# Redesigning a minibinder against a FixH family protein

The target was a FixH family protein from a Vulcanimicrobiota bacterium.

Target sequence: MRHLFVLAAAALLITACNSSKQTTTSGSSSDLSVSTEFSPDPPRQGDETLTITVKDPSGSAVKGASVKIATTMPDMSMTGPRATAQDNGDGTYTAHLRLRYATMWQFDISATGNGKTGVAQVKQDVK

Starting binder sequence: DPVDGMSPAEVRAMFEEFIRQRRARGLTVEEIIRRSKSSKPPRLRRRFIRLLERYRAIGGKIPQ

Predicted structure:
Amino acid sequence: MRHLFVLAAAALLITACNSSKQTTTSGSSSDLSVSTEFSPDPPRQGDETLTITVKDPSGSAVKGASVKIATTMPDMSMTGPRATAQDNGDGTYTAHLRLRYATMWQFDISATGNGKTGVAQVKQDVK
Amino acid sequence: DPVDGMSPAEVRAMFEEFIRQRRARGLTVEEIIRRSKSSKPPRLRRRFIRLLERYRAIGGKIPQ
């Protein structure tokens, strides 16, 4: 009596273990795009309006974000006003600041929304 | 120099706010002036000295 020959495919998985840690951790700390428009532009001493636009990585407007502005005058080693920008409902945010002095101003802008954060830093030589 | 272009009212306001912000951190006025006159960045040091000179020139009194 002959036995059927069976091709037994031994599934010996040769796993190429790449044991080197080449994982580059992508940071998510600046996942939002924050851009700023100044009015007047360039800024002058006095009242200034900032319009901040917040977008996600796909370029879609981010509504309902918390948008905060901190100001400094680095040439004078002084802090300036802070503001929380008003949500306009369309992915833009408006803040009003009084720039009391004609000097260099630094604007530190942070946006938090959709579980993500974005930052921008802008310097303006206020005349 | 930004300090040279300031009005007397701006000089007074800026100097007094400069002192106030540092007093809020617990520094005495004497320490604030001493540290600011010896600030390591030469530009910041010169600017403070100029601000102080202008403050005194407009009749400002150093806060106690």

All structures and outcomes here were computed, so the verdicts reflect predicted interface scores and not measured affinities.

## 1. Gln21→Phe

Gln21, in the binder's first helix, hydrogen-bonded to the target's Thr79, including its backbone. With phenylalanine there, the design was inferior by the score, and the model could not place it reliably on the target. A phenyl ring cannot replace the amide's hydrogen bonds to this strand, which probably explains the decline. The starting binder remained the parent sequence.

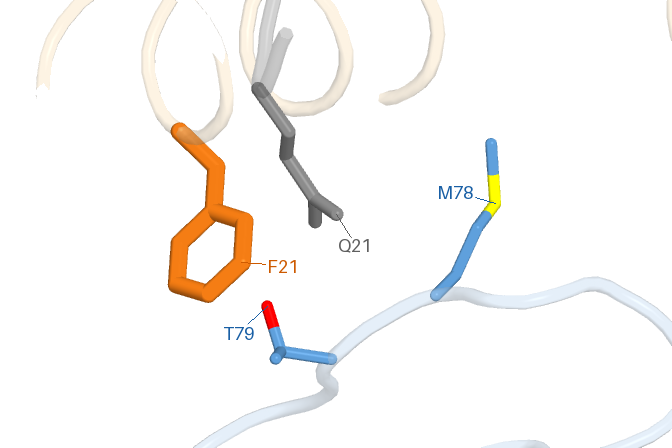
Gln21→Phe beside the target's Met78 and Thr79, with the old side chain in gray, the new one in orange and target residues in blue. The close-ups each come from a single predicted structure, whose polar contacts are dashed; some don't hold up in repeat predictions, and the text doesn't count them.

## 2. Pro41→Arg

Pro41 sat in a binder loop and had no lasting contact with the target. The arginine design proved far superior by the score and became the parent sequence.

Arg41 hydrogen-bonded to the target's Ser77 and the backbone of Pro74. Elsewhere in the binder, Phe18 and Arg22 picked up contacts with target Met76, Met14 lost its own, and Arg43 came to rest against target Asp75. Exchanging a rigid proline for a long, flexible side chain may have helped the binder settle around this stretch of the target.

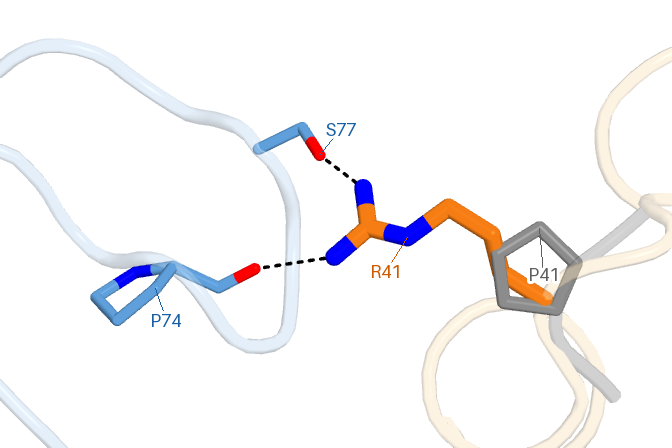
Pro41→Arg with the target's Pro74 and Ser77.

## 3. Met6→Leu

Met6, in a loop near the binder's N-terminus, lay against the target's Tyr101. By the score, leucine was far inferior, and the replacement was dropped.

Leu6 only grazed target Ala102, and binder Arg43 lost its contacts with Asp75, salt bridge included. Leucine is shorter than methionine and branched, so it may have been unable to reach the tyrosine ring in the same way.

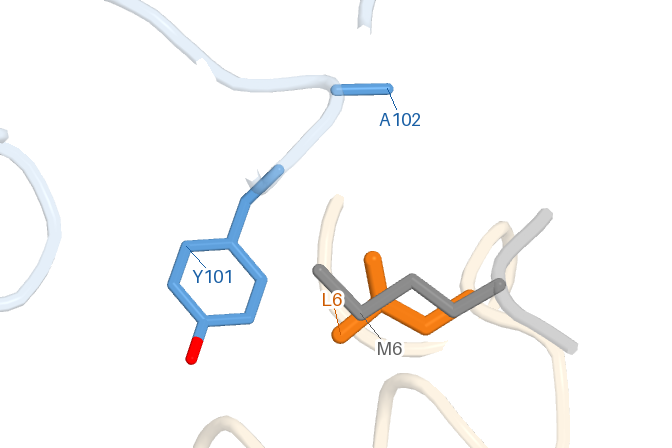
Met6→Leu near the target's Tyr101 and Ala102.

## 4. Arg43→Lys

In the binder's third helix, Arg43 leaned against the target's Asp75 and formed a salt bridge with it. Lysine left the design essentially level by the score, so arginine stayed.

Lys43 preserved both interactions. A positive charge on a long side chain seemed sufficient here, with no special need for arginine's guanidinium group.

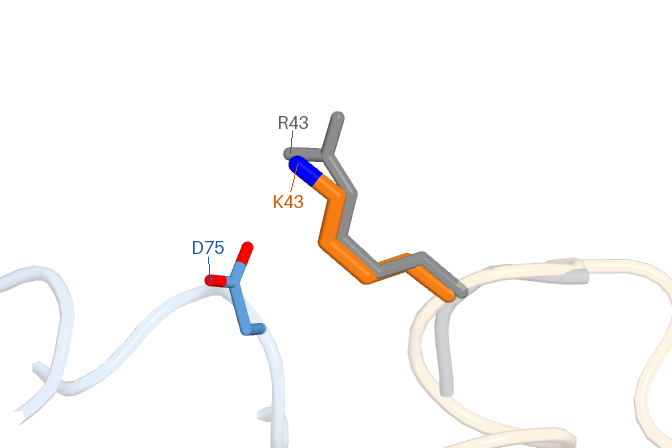
Arg43→Lys next to the target's Asp75.

## 5. Phe18→Ile

Phe18, on the binder's first helix, nestled against the target's Met76 and Met78. This replacement gave a design far inferior by the score, and it was discarded.

No dependable binding arrangement emerged. Methionines fit well against aromatic rings, and the smaller, β-branched isoleucine probably could not supply the same broad surface, despite being hydrophobic too.

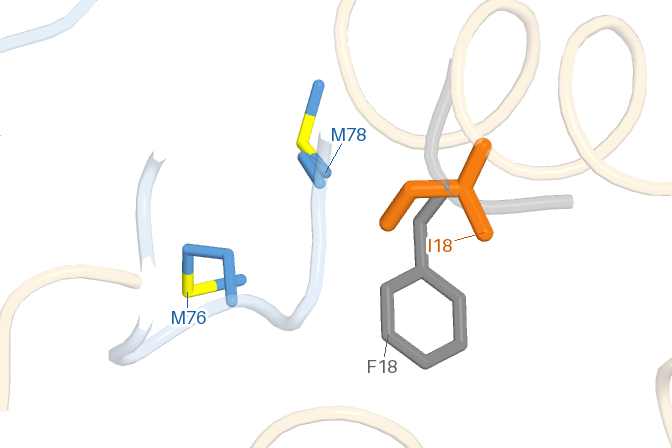
Phe18→Ile with the target's Met76 and Met78.

## 6. Glu10→Asn

Near the start of the first helix, binder Glu10 hydrogen-bonded to Gln45 in a target loop. Asparagine came out far inferior by the score, and the parent sequence kept its glutamate.

Asn10 bonded to target Arg100 instead, while binder Pro2 gained contact with Ala102 and Met14 with Met76. These additions did not compensate. The likely costs were the lost Gln45 bond and the removal of a negative charge near Arg100.

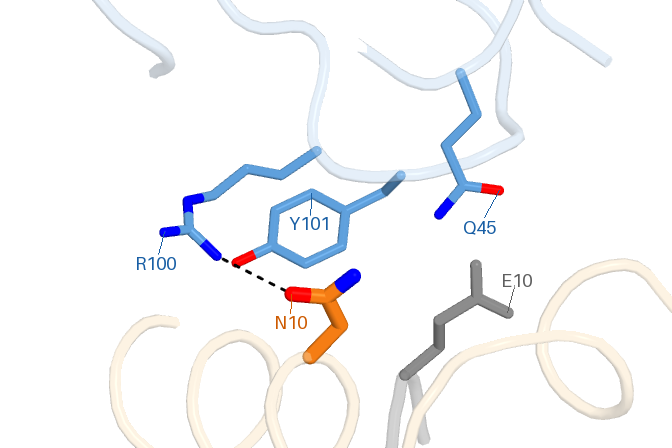
Glu10→Asn among the target's Gln45, Arg100 and Tyr101.

## 7. Leu44→Gln

Leu44, in the binder's third helix, made a hydrophobic contact with the target's Met76. The score put the glutamine design far below the parent sequence, and it was set aside.

Gln44 lay against target Asp75 and hydrogen-bonded to Ser77, while binder Arg41 lost its bonds to Pro74 and Ser77. The new polar contact was apparently a poor trade for nonpolar cover over Met76, and it may have displaced the arginine.

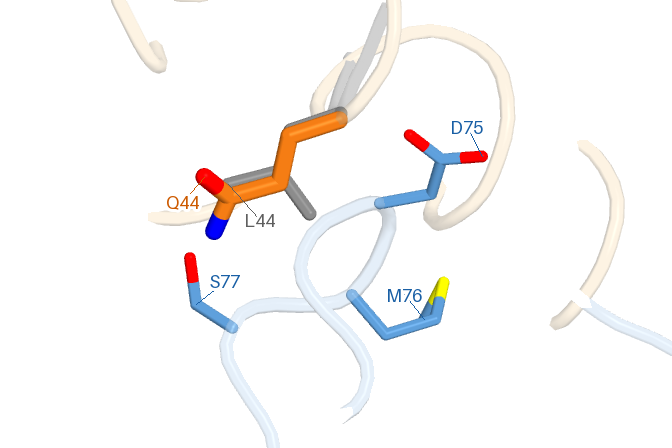
Leu44→Gln alongside the target's Asp75, Met76 and Ser77.

## 8. Arg41→His

The binder's loop residue Arg41 reached the target's Ser77 and Pro74 backbone through hydrogen bonds. Histidine was inferior by the score and was not retained.

His41 held no consistent contact with the target. Although it can form hydrogen bonds, its shorter, stiffer side chain probably could not span the gap.

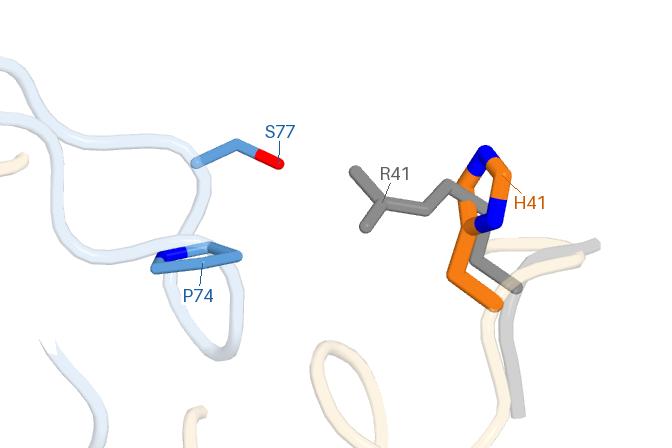
Arg41→His with the target's Pro74 and Ser77.

## 9. Glu10→Tyr

Binder Glu10, the hydrogen-bond partner of target Gln45, was next replaced with tyrosine. The result was far inferior by the score, leaving the parent sequence unchanged.

Tyr10 rested against Gln45 without hydrogen-bonding to it. A bulky, neutral ring seemed a poor substitute for a carboxylate in a patch bordered by target arginines.

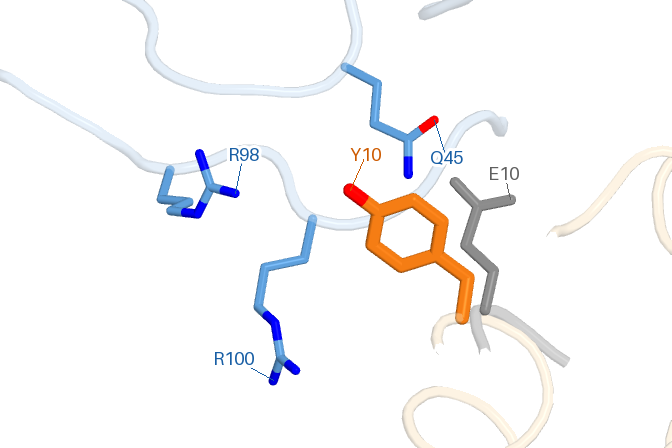
Tyr in place of Glu10, near the target's Gln45, Arg98 and Arg100.

## 10. Ser36→Ile

Ser36 belonged to the binder's second helix and made no sustained contact with the target. Isoleucine produced a far inferior design by the score and was rejected.

Ile36 did not engage the target either, so the contacts offer no explanation. The larger, branched side chain might have disturbed the binder's own fold.

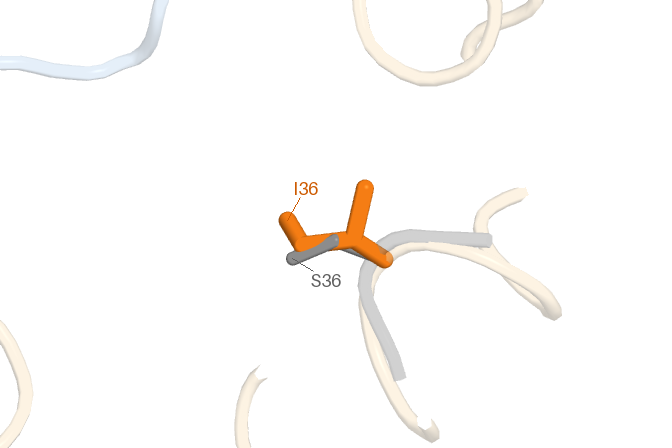
Ser36→Ile, with no target residue close enough to be drawn.

## 11. Glu10→Arg

This replacement reversed the charge of binder Glu10, which still hydrogen-bonded to target Gln45 in the parent sequence. By the score the design was far inferior, and it went no further.

Arg10 lay along the target's Gln45 and Arg100 and bonded to the Arg100 backbone, while binder Met14 regained Met76. However, the Gln45 hydrogen bond was gone, and bringing positive charges together was probably unfavorable. Added contacts did not ensure a better prediction.

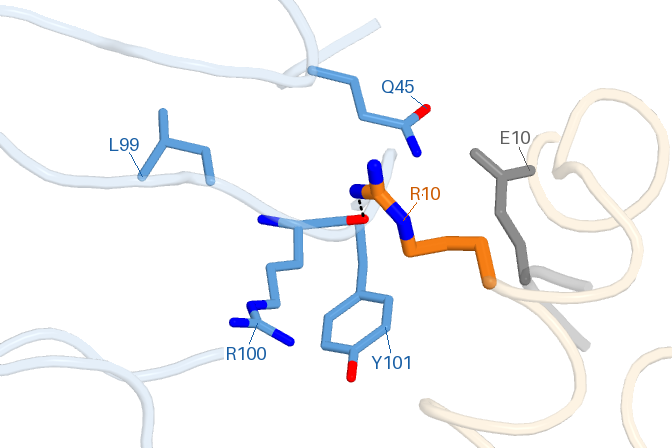
Glu10→Arg with the target's Gln45, Leu99, Arg100 and Tyr101.

## 12. Gln21→Trp

Binder Gln21 now touched the target's Met78 as well as hydrogen-bonding to Thr79 and its backbone. Tryptophan was far inferior by the score, so glutamine was kept.

As with phenylalanine, the predicted placement of the binder was uncertain. Both results suggested that this strand suits a slim amide, able to donate and accept hydrogen bonds, better than an aromatic ring.

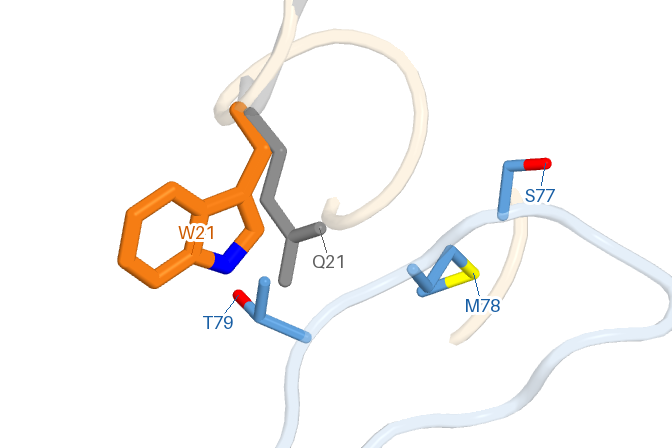
Gln21→Trp, with the variant laid onto the earlier design's pose beside the target's Ser77, Met78 and Thr79.

## 13. Glu10→Asp

Aspartate shortened binder Glu10, the residue bonded to target Gln45, by one methylene group. This design was superior by the score and took over as the parent sequence.

Asp10 kept the Gln45 hydrogen bond and added a contact with the target's Tyr101. The shorter carboxylate presumably fitted more snugly. Since the similarly sized but neutral asparagine had fared so poorly, charge probably mattered too, although no salt bridge to Arg100 appeared.

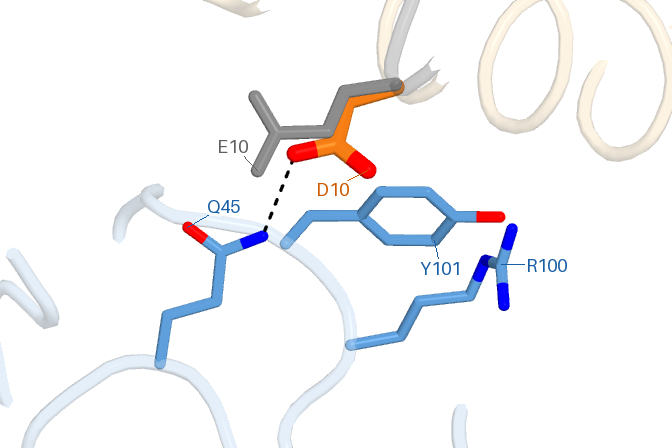
Glu10→Asp among the target's Gln45, Arg100 and Tyr101.

## 14. Arg41→Met

In the new parent sequence, binder Arg41 still bonded to the target's Ser77 and Pro74 backbone. Methionine was roughly equivalent by the score, and arginine stayed in place.

Met41 merely brushed Ser77, but binder Leu44 gained a backbone-to-backbone hydrogen bond with target Asp75, which may have compensated. Arginine's charge and hydrogen bonds thus appeared dispensable. What it shares with methionine, and not with proline or histidine, is length and flexibility.

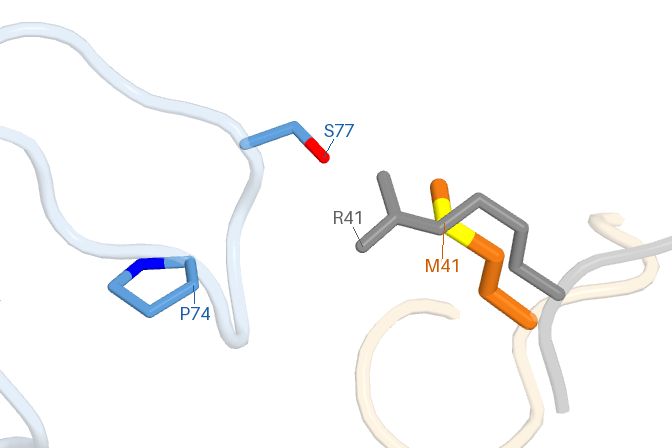
Arg41→Met next to the target's Pro74 and Ser77.

## 15. Glu17→Ile

Glu17, in the binder's first helix, lay against the target's Met78. The isoleucine design turned out far inferior by the score and was not carried forward.

The model found no convincing position for this binder. A hydrophobic residue might seem a natural neighbor for methionine, but glutamate can offer its methylene groups while leaving its charge in water. Isoleucine's branched shape may have fitted poorly, and it also favors helices less.

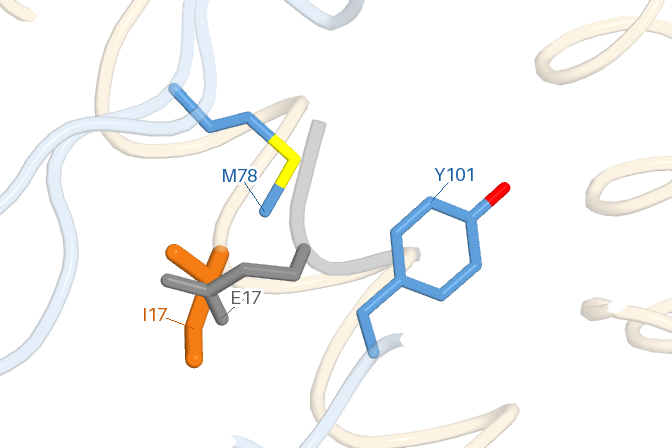
Glu17→Ile near the target's Met78 and Tyr101.

## 16. Ile32→Val

Ile32, in the binder's second helix, had no persistent contact with the target. The score showed little difference with valine, and the parent sequence stood.

Val32 likewise stayed clear of the target. Such a conservative trim probably left the fold intact.

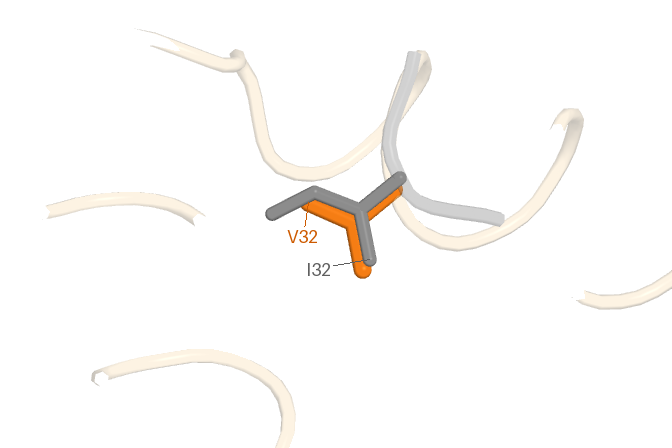
Ile32→Val, with no target residue near enough to be shown.

## The final binder and what the target wants

The best design came from design 13 and carried Glu10→Asp/Pro41→Arg. It was far superior to the starting binder by the score, with a confidently predicted interface.

Final binder sequence: DPVDGMSPADVRAMFEEFIRQRRARGLTVEEIIRRSKSSKRPRLRRRFIRLLERYRAIGGKIPQ

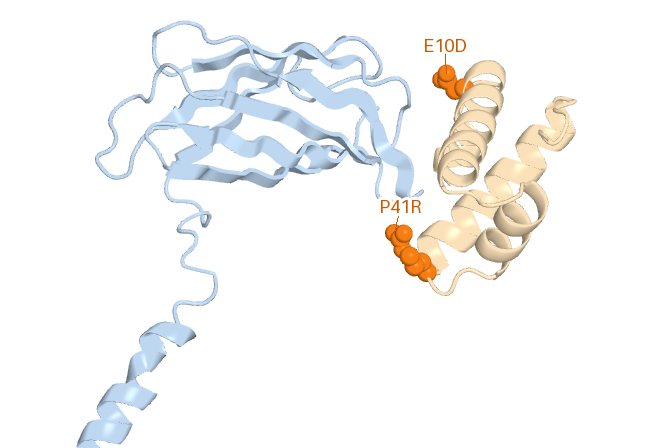
The whole final complex, with the target in pale blue, the binder in pale orange and side chains that differ from the start as orange spheres.

The predictions favored a binder that covers the target's Met76 and Met78. Binder Phe18 touched both, Leu44 and Arg47 met Met76, and Met14 and Glu17 met Met78. The preferred side chains were aromatic at position 18, nonpolar at 44 and the original glutamate at 17.

Around that center, the predictions favored a glutamine at binder position 21 for target Thr79, and a positive charge at 43 for Asp75. Position 41 did best with a long, flexible side chain. Position 10 called for an acid, preferably aspartate, facing the target's Gln45 and Tyr101. Binder Ala13 and Met14 also touched Tyr101, and Arg22 bonded to the backbone of Met76 and Ser77, though none of these binder positions was varied.

The predictions argued against aromatic rings at binder position 21, neutral or positive residues at 10, proline or histidine at 41, glutamine at 44, and isoleucine at 17 or 18. They also favored keeping Met6 over leucine and Ser36 over isoleucine, even though neither was among the final design's steady contacts.